# Nanobody substitutions against the endoribonuclease MazF

The target, MazF from Staphylococcaceae: MVNQYDVIKVNLNPVKGNEKGKYRPCVVVSDTDFNNKVNIVWVLPVTSREKRYPTDVIIETMDNNIHGVVDCSQMRALDLGSHSYKLEDKLQQSCKTKVIERIKAILSI

The starting nanobody, numbered sequentially along its chain: EVQLVESGGGVVQPGGSLRLSCVASRIDRDDSAIAWYRQTPGNQRDWLATIISEGSKKYADSVKGRFTVSRDNAKNTVYLQMNSLRPEDTALYYCRDQWNDYWGQGTLVTVSS

Predicted starting complex, target first:
């Protein structure tokens, strides 16, 4: 099971056409109790581009195993019961704060 | 599938320099972060430096100011320039494709008189 602010890699295969299927690092942002109850998680993808938009957060993880930018504008819902995933790292506390501030701004709460 | 091959390791005196290379069979322009790690016997691999596809770099405190990571996308190669080497830098050095969890086989660096 995954906790809020875990960083997981999720295999997005299969893909179609010119799509590239790979493990993509994602930040779990849905509540831990929610994740356990419904087996669906909300995640934000990590990208390997530089910070460019106000909604981007440079990722900071506890073990420094994930680098890049959290794209806070691209929330996805995943059924982890059906997906192959790997727990890779966890967000540092300061990064959790930045991510939640972006989500709140996008949702106007 | 990505294959990673490190090279450039060798024996060097303290204070010396080496440049390591990590040649990848391909590097995804949008989905690559290439990192360098090192390992001494009996220990876990230690993260040293990462470069993302757009060129931003991050370093472990232990090597900041001495090591520089860079990439040449035309050659699918990432470099680790190591300066002011110390005996404590003796290790097996690995590159890793952070997205896909591919590791190279390693290149040995020995810093000794």
């Amino acid at each position: 099971m995954v906790n809020q602010y875990d960083v997981i890699k999720v295999n997005l295969n299969p893909v179609k056409g010119n799509e590239k299927g790979k493990y993509r690092p994602c930040v779990v942002v849905s509540d831990t109790d929610f994740n356990n109850k419904v087996n669906i998680v909300w995640v934000l993808p990590v990208t390997s581009r530089e910070k460019r938009y106000p909604t981007d957060v440079i990722i900071e993880t506890m073990d420094n195993n994930i680098h890049g930018v959290v794209d806070c504008s691209q929330m996805r819902a995943l059924d982890l019961g059906s997906h192959s995933y790997k727990l890779e790292d966890k967000l540092q506390q300061s990064c959790k704060t930045k991510v939640i501030e972006r989500i709140k701004a996008i949702l106007s709460i | 599938e990505v294959q990673l091959v490190e090279s450039g390791g060798g024996v060097v005196q303290p204070g010396g320099s080496l440049r390591l290379s990590c040649v990848a069979s391909r590097i995804d322009r949008d989905d690559s972060a290439i990192a360098w790690y090192r390992q001494t016997p009996g220990n876990q691999r230690d993260w040293l430096a990462t470069i993302i596809s757009e060129g931003s770099k991050k370093y472990a405190d232990s090597v900041k100011g001495r090591f520089t990571v860079s990439r040449d996308n035309a050659k699918n190669t990432v470099y680790l320039q190591m300066n002011s080497l110390r005996p404590e830098d003796t290790a097996l050095y690995y590159c890793r494709d952070q997205w896909n969890d591919y590791w190279g086989q390693g290149t040995l660096v020995t810093v000794s008189s």

All structures and binding outcomes here were predicted by computation, and none was measured.

## Round 1: arginine 96 to phenylalanine, aspartate 101 to tyrosine

In the nanobody's CDR3, Arg96 formed a salt bridge with MazF's Glu88, and Asp101 paired with its Lys9 and Lys86. Each also sat near like charge.

Predicted affinity was far lower, and no reliable binding mode emerged. Aromatic rings probably could not replace the charge pairing, though either substitution may have been responsible.

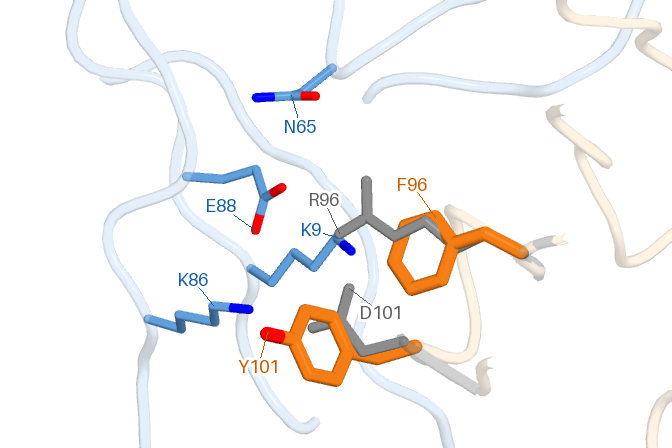
Binder Phe96 and Tyr101, overlaid on the starting pose near Lys9, Lys86 and Glu88, with old side chains gray, new ones orange and target residues blue. Here and below, any dashes link polar atoms that lie close in one sampled model; some don't hold up in repeat predictions, and the text doesn't count them.

## Round 2: aspartate 30 to lysine, glutamate 54 to aspartate

The backbone of CDR1's Asp30 hydrogen-bonded to target Ser48. CDR2's Glu54 lay against target Arg49 and Glu50, bonded to the Glu50 backbone and formed a salt bridge with Arg52.

The pair was expected to hurt, and its placement was uncertain. A lysine facing this largely basic surface was a plausible cause, but was never tested alone.

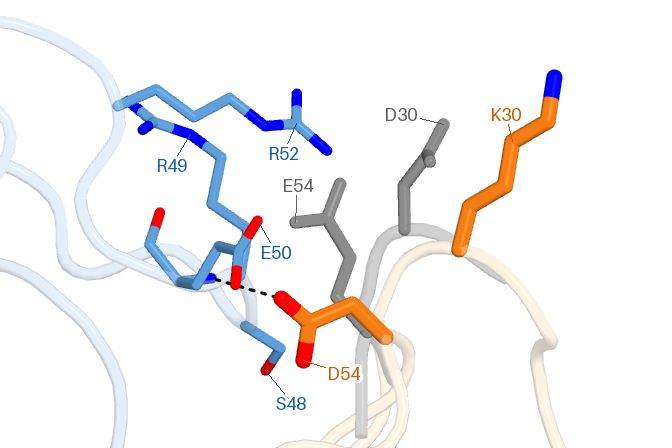
Binder aspartate 30 to lysine and glutamate 54 to aspartate, with target Ser48, Arg49, Glu50 and Arg52.

## Round 3: serine 53 to histidine, asparagine 100 to arginine

CDR2's Ser53 hydrogen-bonded to both the side chain and backbone of target Ser48. CDR3's Asn100 only grazed target Lys22 and Tyr23.

These substitutions were predicted to be very damaging, leaving no dependable model of the complex. Histidine may have crowded Ser48, or arginine may have repelled the nearby target lysines.

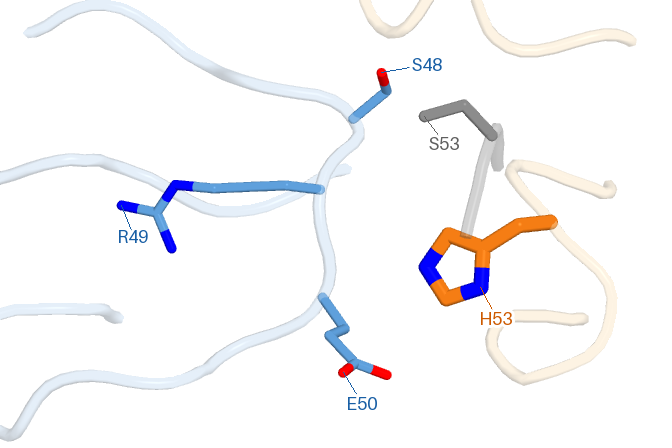
Binder serine 53 to histidine beside target Ser48, Arg49 and Glu50.

## Round 4: isoleucine 52 to threonine

The nanobody's Ile52, in CDR2, rested against target Ser48 and His67.

Predicted affinity fell, and the variant could not be positioned with confidence. Threonine is smaller and more polar, so it likely filled the space between those target loops less well.

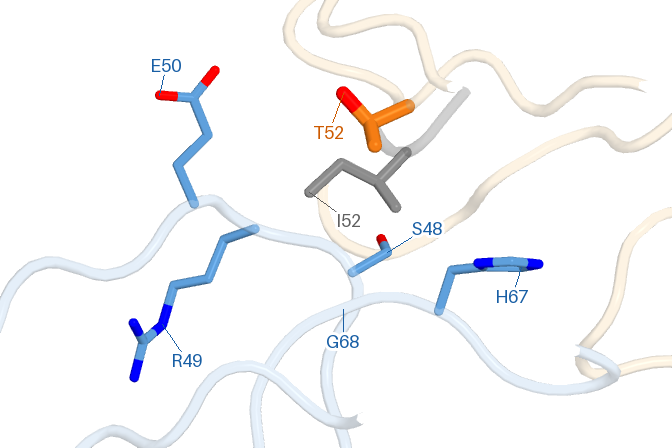
Binder isoleucine 52 to threonine among target Ser48, Arg49, His67 and Gly68.

## Round 5: aspartate 30 to proline, aspartate 101 to glutamate

Binder Asp30 reached target Ser48 through its backbone, while Asp101 paired with target Lys9 and Lys86.

This combination was expected to hurt, and its geometry stayed unresolved. Proline could have distorted CDR1. Glutamate kept the charge, but its extra length might have brought it closer to the target's acidic Glu88.

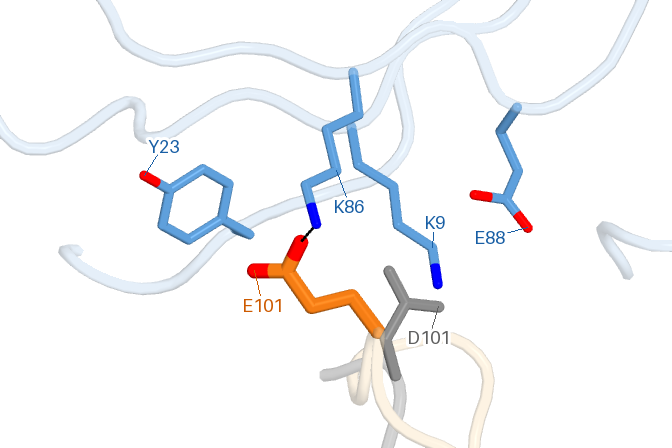
Binder aspartate 101 to glutamate near target Lys9, Lys86 and Glu88.

## Round 6: glutamate 54 to valine

Binder Glu54 contacted target Arg49, Glu50 and Arg52 through packing, hydrogen bonding and charge.

Valine was predicted to be severely damaging, with no trustworthy pose. It removed the repulsion from Glu50, but it could neither hydrogen-bond through its side chain nor complement the arginines, which apparently mattered more.

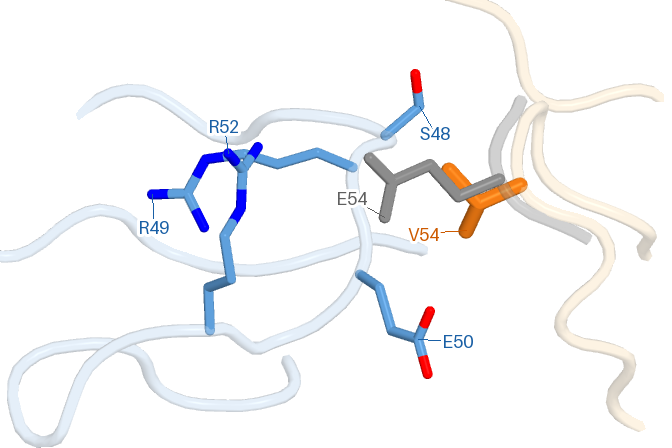
Binder glutamate 54 to valine facing target Arg49, Glu50 and Arg52.

## Round 7: aspartate 31 to glutamate

In CDR1, Asp31 formed a salt bridge with target Arg24.

The substitution was predicted to be tolerated, with essentially unchanged affinity, and was not carried forward. Glu31 kept the bridge and added hydrogen bonds to target Thr47 and the Ser48 backbone. The contacts did not explain why these brought no benefit.

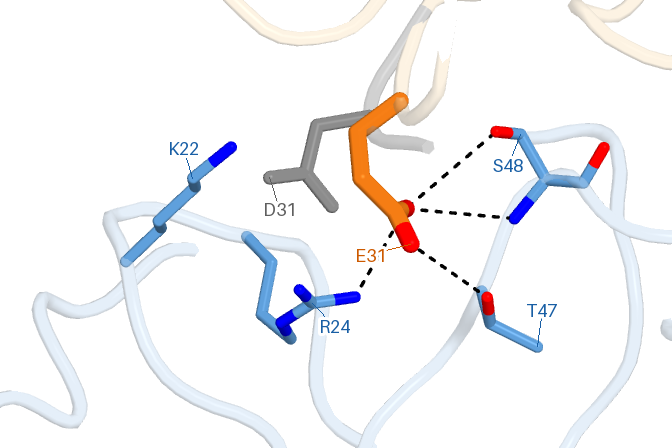
Binder aspartate 31 to glutamate near target Arg24, Thr47 and Ser48.

## Round 8: alanine 33 to proline, threonine 50 to histidine

CDR1's Ala33 brushed target His67, while CDR2's Thr50 both pressed against it and hydrogen-bonded to it.

Predicted affinity dropped sharply, and no convincing complex was obtained. A bulky ring may not have fitted beside His67, and proline may have strained the nanobody's backbone.

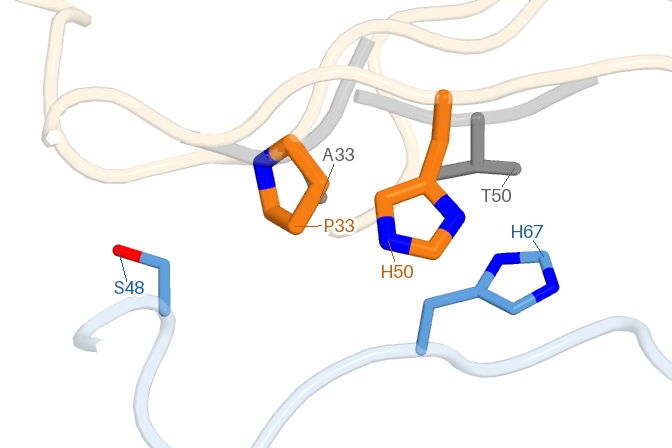
Binder alanine 33 to proline and threonine 50 to histidine, with target Ser48 and His67.

## Round 9: serine 32 to glycine, threonine 50 to leucine

CDR1's Ser32 made a backbone hydrogen bond to target Ser48, and binder Thr50 engaged target His67.

Together the substitutions were predicted to be damaging, and the binding orientation was unclear. Leucine lacks the hydroxyl that bonded to His67, and glycine could have loosened CDR1. Either might account for the loss.

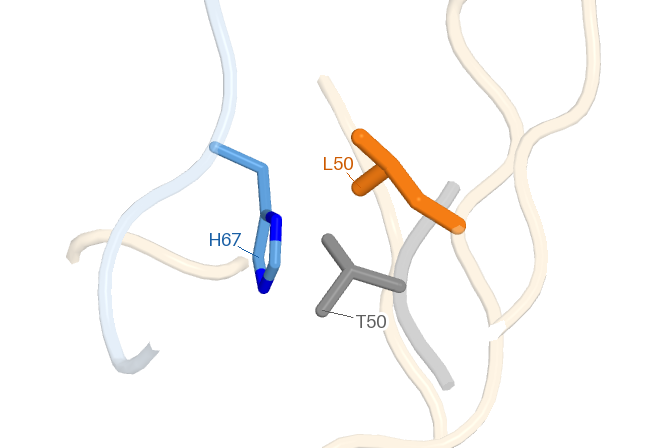
Binder threonine 50 to leucine next to target His67.

## Round 10: serine 53 to isoleucine, aspartate 101 to asparagine

Binder Ser53 hydrogen-bonded to target Ser48, and Asp101 bridged to target Lys9 and Lys86.

The changes were expected to hurt badly, and yielded no credible pose. Asparagine preserved shape but gave up the charge that attracted the lysines, while isoleucine possibly crowded Ser48.

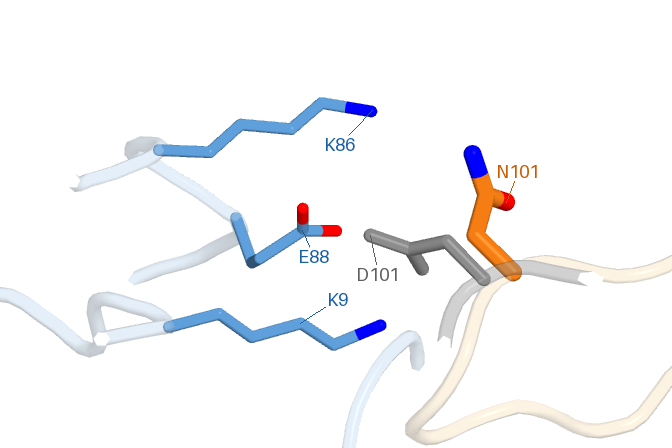
Binder aspartate 101 to asparagine near target Lys9, Lys86 and Glu88.

## Round 11: threonine 50 to serine, aspartate 101 to proline

Binder Thr50 lay against target His67, and Asp101 faced the target's Lys9 and Lys86.

Predicted affinity was much lower, with the interface left undefined. Serine retained a hydroxyl but lost a methyl group. Proline, which removed a charge and constrained CDR3, seemed the likelier cause, although the two were not separated.

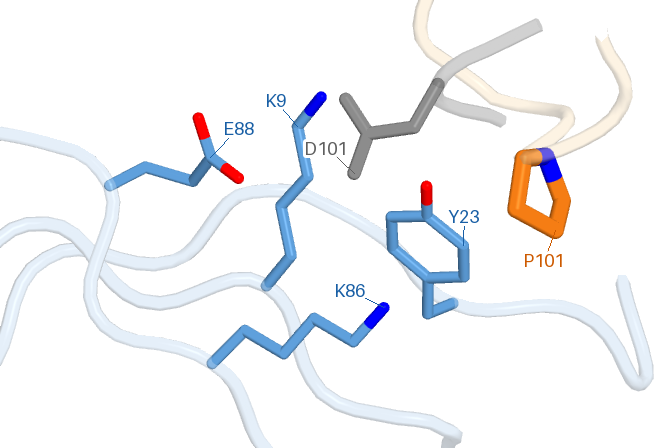
Binder aspartate 101 to proline beside target Lys9, Tyr23 and Lys86.

## Round 12: serine 53 to alanine, lysine 58 to arginine

In CDR2, Ser53 hydrogen-bonded to target Ser48, and Lys58 leaned on target His67.

This pair was predicted to be advantageous and became the running best, replacing the starting design. Ala53 touched Ser48 only lightly, but the backbone of binder Glu54 gained a hydrogen bond to the Ser48 backbone. Arg58 stayed against His67.

The serine hydroxyl was thus dispensable in this combination. Alanine may have let the backbones settle together, or arginine's flat guanidinium may have suited the histidine ring.

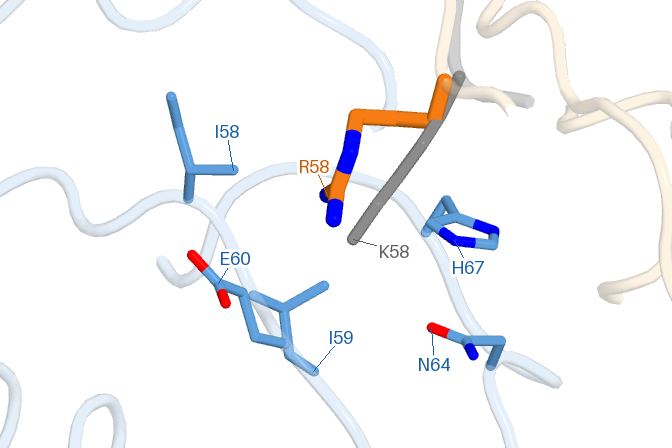
Binder lysine 58 to arginine near target Glu60, Asn64 and His67.

## Round 13: serine 56 to glycine, aspartate 101 to asparagine

CDR2's Ser56 bonded to target Glu50 through its side chain and backbone. Binder Asp101 still paired with target Lys9 and Lys86.

Predicted affinity was lower than for the running best. Gly56 kept the backbone bond, but Asn101 scarcely reached the lysines, and binder Ile52 lost contact with target His67. The missing salt bridges were a likely cause, though both positions had changed.

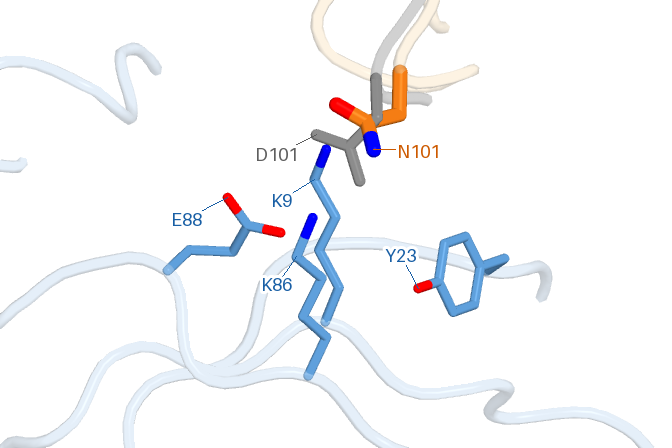
Binder aspartate 101 to asparagine, with target Lys9, Tyr23, Lys86 and Glu88.

## Round 14: serine 32 to alanine, isoleucine 52 to proline

The backbone of binder Ser32 bonded to target Ser48, and Ile52 nestled against Ser48 and His67.

These were predicted to be highly damaging, and the model found no secure placement. Alanine could in principle keep a backbone bond, so suspicion fell more on proline, which could have bent CDR2 and reduced its packing.

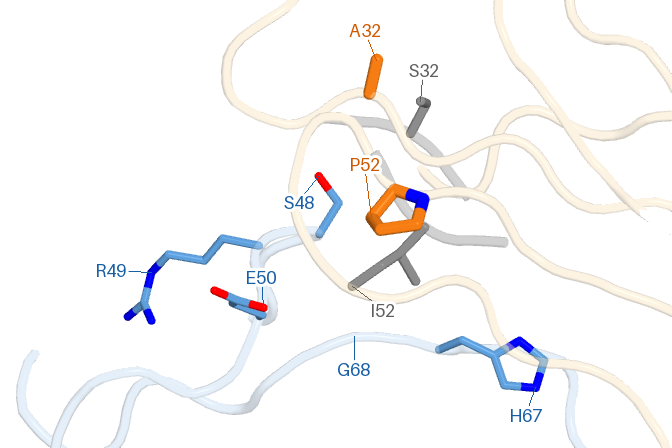
Binder serine 32 to alanine and isoleucine 52 to proline, near target Ser48, Arg49 and His67.

## Round 15: serine 32 to aspartate, serine 56 to histidine

Binder Ser32 and Ser56 hydrogen-bonded to target Ser48 and Glu50, respectively.

A steep fall in predicted affinity followed, with too uncertain a structure to read contacts from. Aspartate lengthened an already acidic stretch of CDR1, and histidine may have been too large beside Glu50.

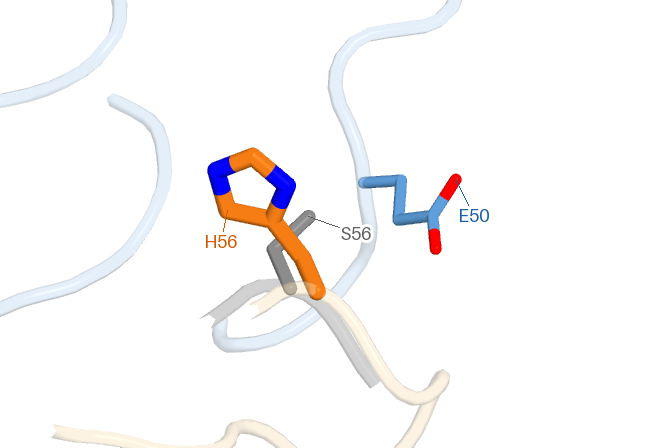
Binder serine 56 to histidine next to target Glu50.

## Round 16: asparagine 100 to aspartate

In the running best, Asn100 made only glancing contact with target Lys9 and Tyr23.

The substitution was expected to hurt. Asp100 bonded to Lys9 through its backbone but formed no salt bridge. Elsewhere, binder Ile52 traded target His67 for Arg49, Glu54 lost its backbone bond to target Ser48, and Asp31 gained one. This mixed rearrangement offered no clear explanation.

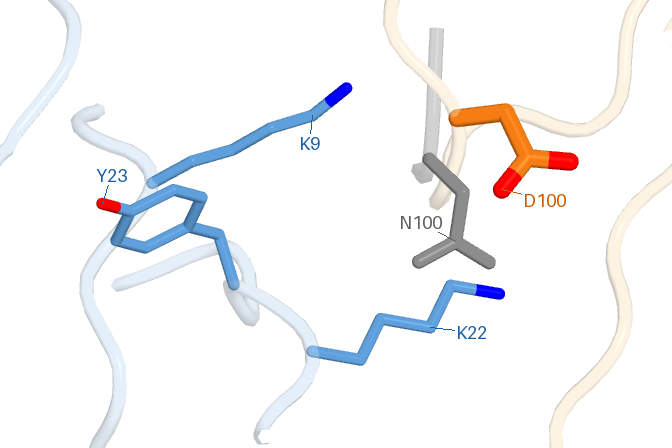
Binder asparagine 100 to aspartate near target Lys9, Lys22 and Tyr23.

## Round 17: glutamate 54 to aspartate, serine 56 to glycine

Binder Glu54 touched target Ser48, Arg49 and Arg52, but also sat near the like charge of Glu50, to which Ser56 hydrogen-bonded.

Predicted affinity was higher, and this became the running best. Asp54 kept the packing against Arg49 and Glu50 and the bond to the Glu50 backbone. It shed the repulsion, along with the Arg52 bridge and Ser48 bond. Gly56 hardly met Glu50, which now formed a salt bridge with binder Arg58 and touched Ile52.

The smaller side chains perhaps freed Glu50 to reach Arg58. Both substitutions had appeared in unfavorable pairs earlier, a reminder that a pair's outcome says little about each member.

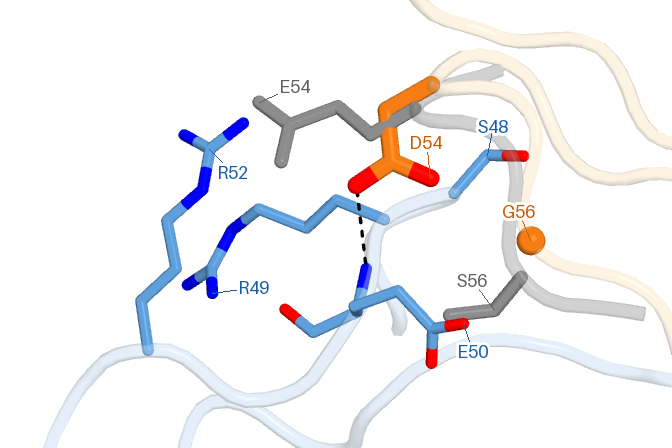
Binder glutamate 54 to aspartate and serine 56 to glycine, with target Ser48, Arg49, Glu50 and Arg52.

## Round 18: isoleucine 52 to leucine

Binder Ile52 now touched target Ser48, Arg49, Glu50 and His67.

This substitution was expected to help greatly, and it gave a new running best. Leu52 kept Arg49 and His67, left Ser48 and Glu50, and reached Gly68. Binder Tyr37 and Arg96 switched from the side chain of target Asn65 to the backbones of Asn64 and Asn65, respectively, and binder Gln98 settled against target Ile66.

Leucine has the same size as isoleucine but branches farther from the backbone, so the gain probably came from a better shape match.

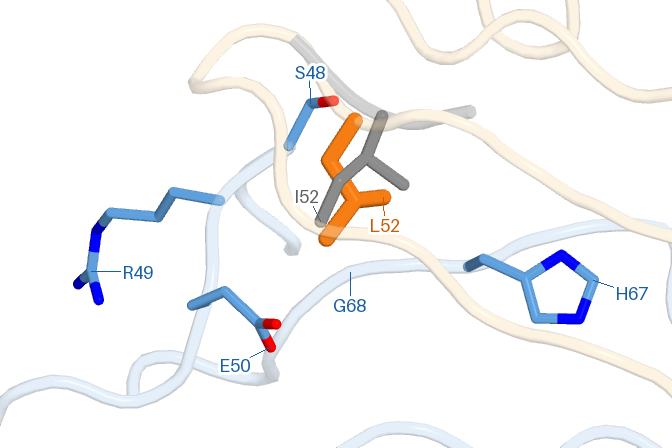
Binder isoleucine 52 to leucine among target Arg49, His67 and Gly68.

## Round 19: alanine 53 to leucine, glycine 56 to aspartate

Binder Ala53 by now lay snugly against target Ser48, bonding to it through the backbone. Gly56 just skimmed target Glu50.

The pair was predicted to be strongly damaging. Leu53 lost those hydrogen bonds, as did binder Ser32, and Asp56 gained nothing. Binder Asp54 again approached the like charge of Glu50, and Leu52 left target Arg49. Leucine's bulk plausibly pushed the Ser48 loop away, and another acid near Glu50 may have contributed.

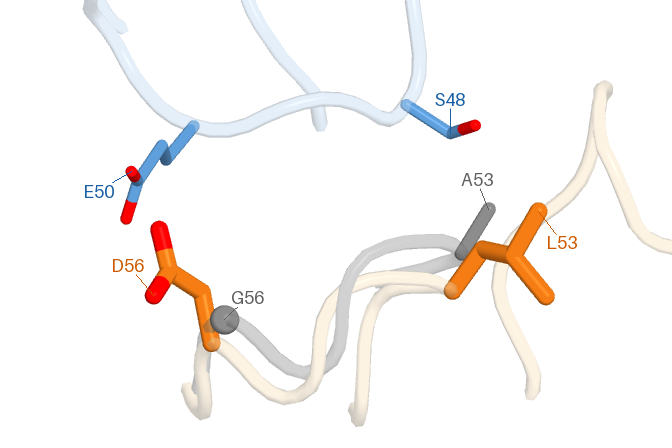
Binder alanine 53 to leucine and glycine 56 to aspartate, with target Ser48 and Glu50.

## The overall best design

The round 18 design had far higher predicted affinity than the start and a confidently modelled interface. It carried Leu52, Ala53, Asp54, Gly56 and Arg58, all in CDR2.

Its sequence: EVQLVESGGGVVQPGGSLRLSCVASRIDRDDSAIAWYRQTPGNQRDWLATILADGGKRYADSVKGRFTVSRDNAKNTVYLQMNSLRPEDTALYYCRDQWNDYWGQGTLVTVSS

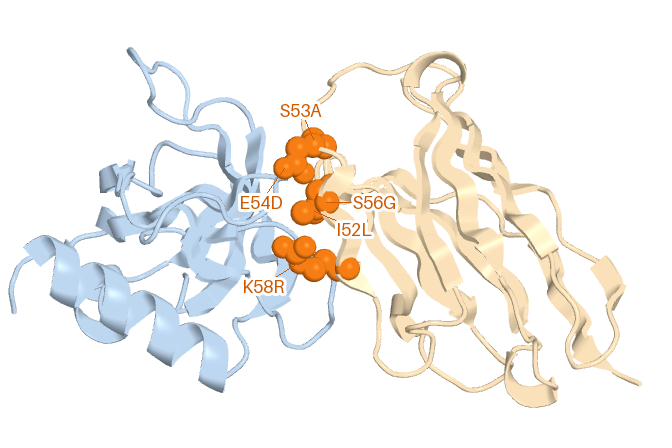
The final complex, with MazF pale blue, the nanobody pale orange and side chains that differ from the start as orange spheres.

## What MazF wants from a binder

The predictions favored a close CDR2 fit across the target's Ser48–Arg52 and Asn64–Gly68 loops. Leucine at binder position 52 gave the only gain traced to a single substitution. A small residue at 53 suited Ser48, and an acid at 54 suited Arg49 and Arg52, with Asp54 bridging to Arg52 in the final model. Gly56 and Arg58 accompanied a salt bridge to target Glu50, while binder Thr50, Arg58 and framework Trp47 lay against target His67.

Elsewhere, the models favored keeping an acid at binder position 31 for target Lys22 and Arg24, Arg96 for Glu88, and Asp101 for Lys86. Binder Gln98 hydrogen-bonded along the target's Asn65–His67 stretch, and Trp99 covered Arg24, Pro25, Val46 and Ile66, although neither was varied.

Single substitutions argued against threonine at binder position 52, valine at 54 and aspartate at 100. Less certainly, because the evidence came from pairs, the predictions disfavored bulk at 53 or 56, prolines in the binding loops, and replacing Ser32, Thr50 or Asp101.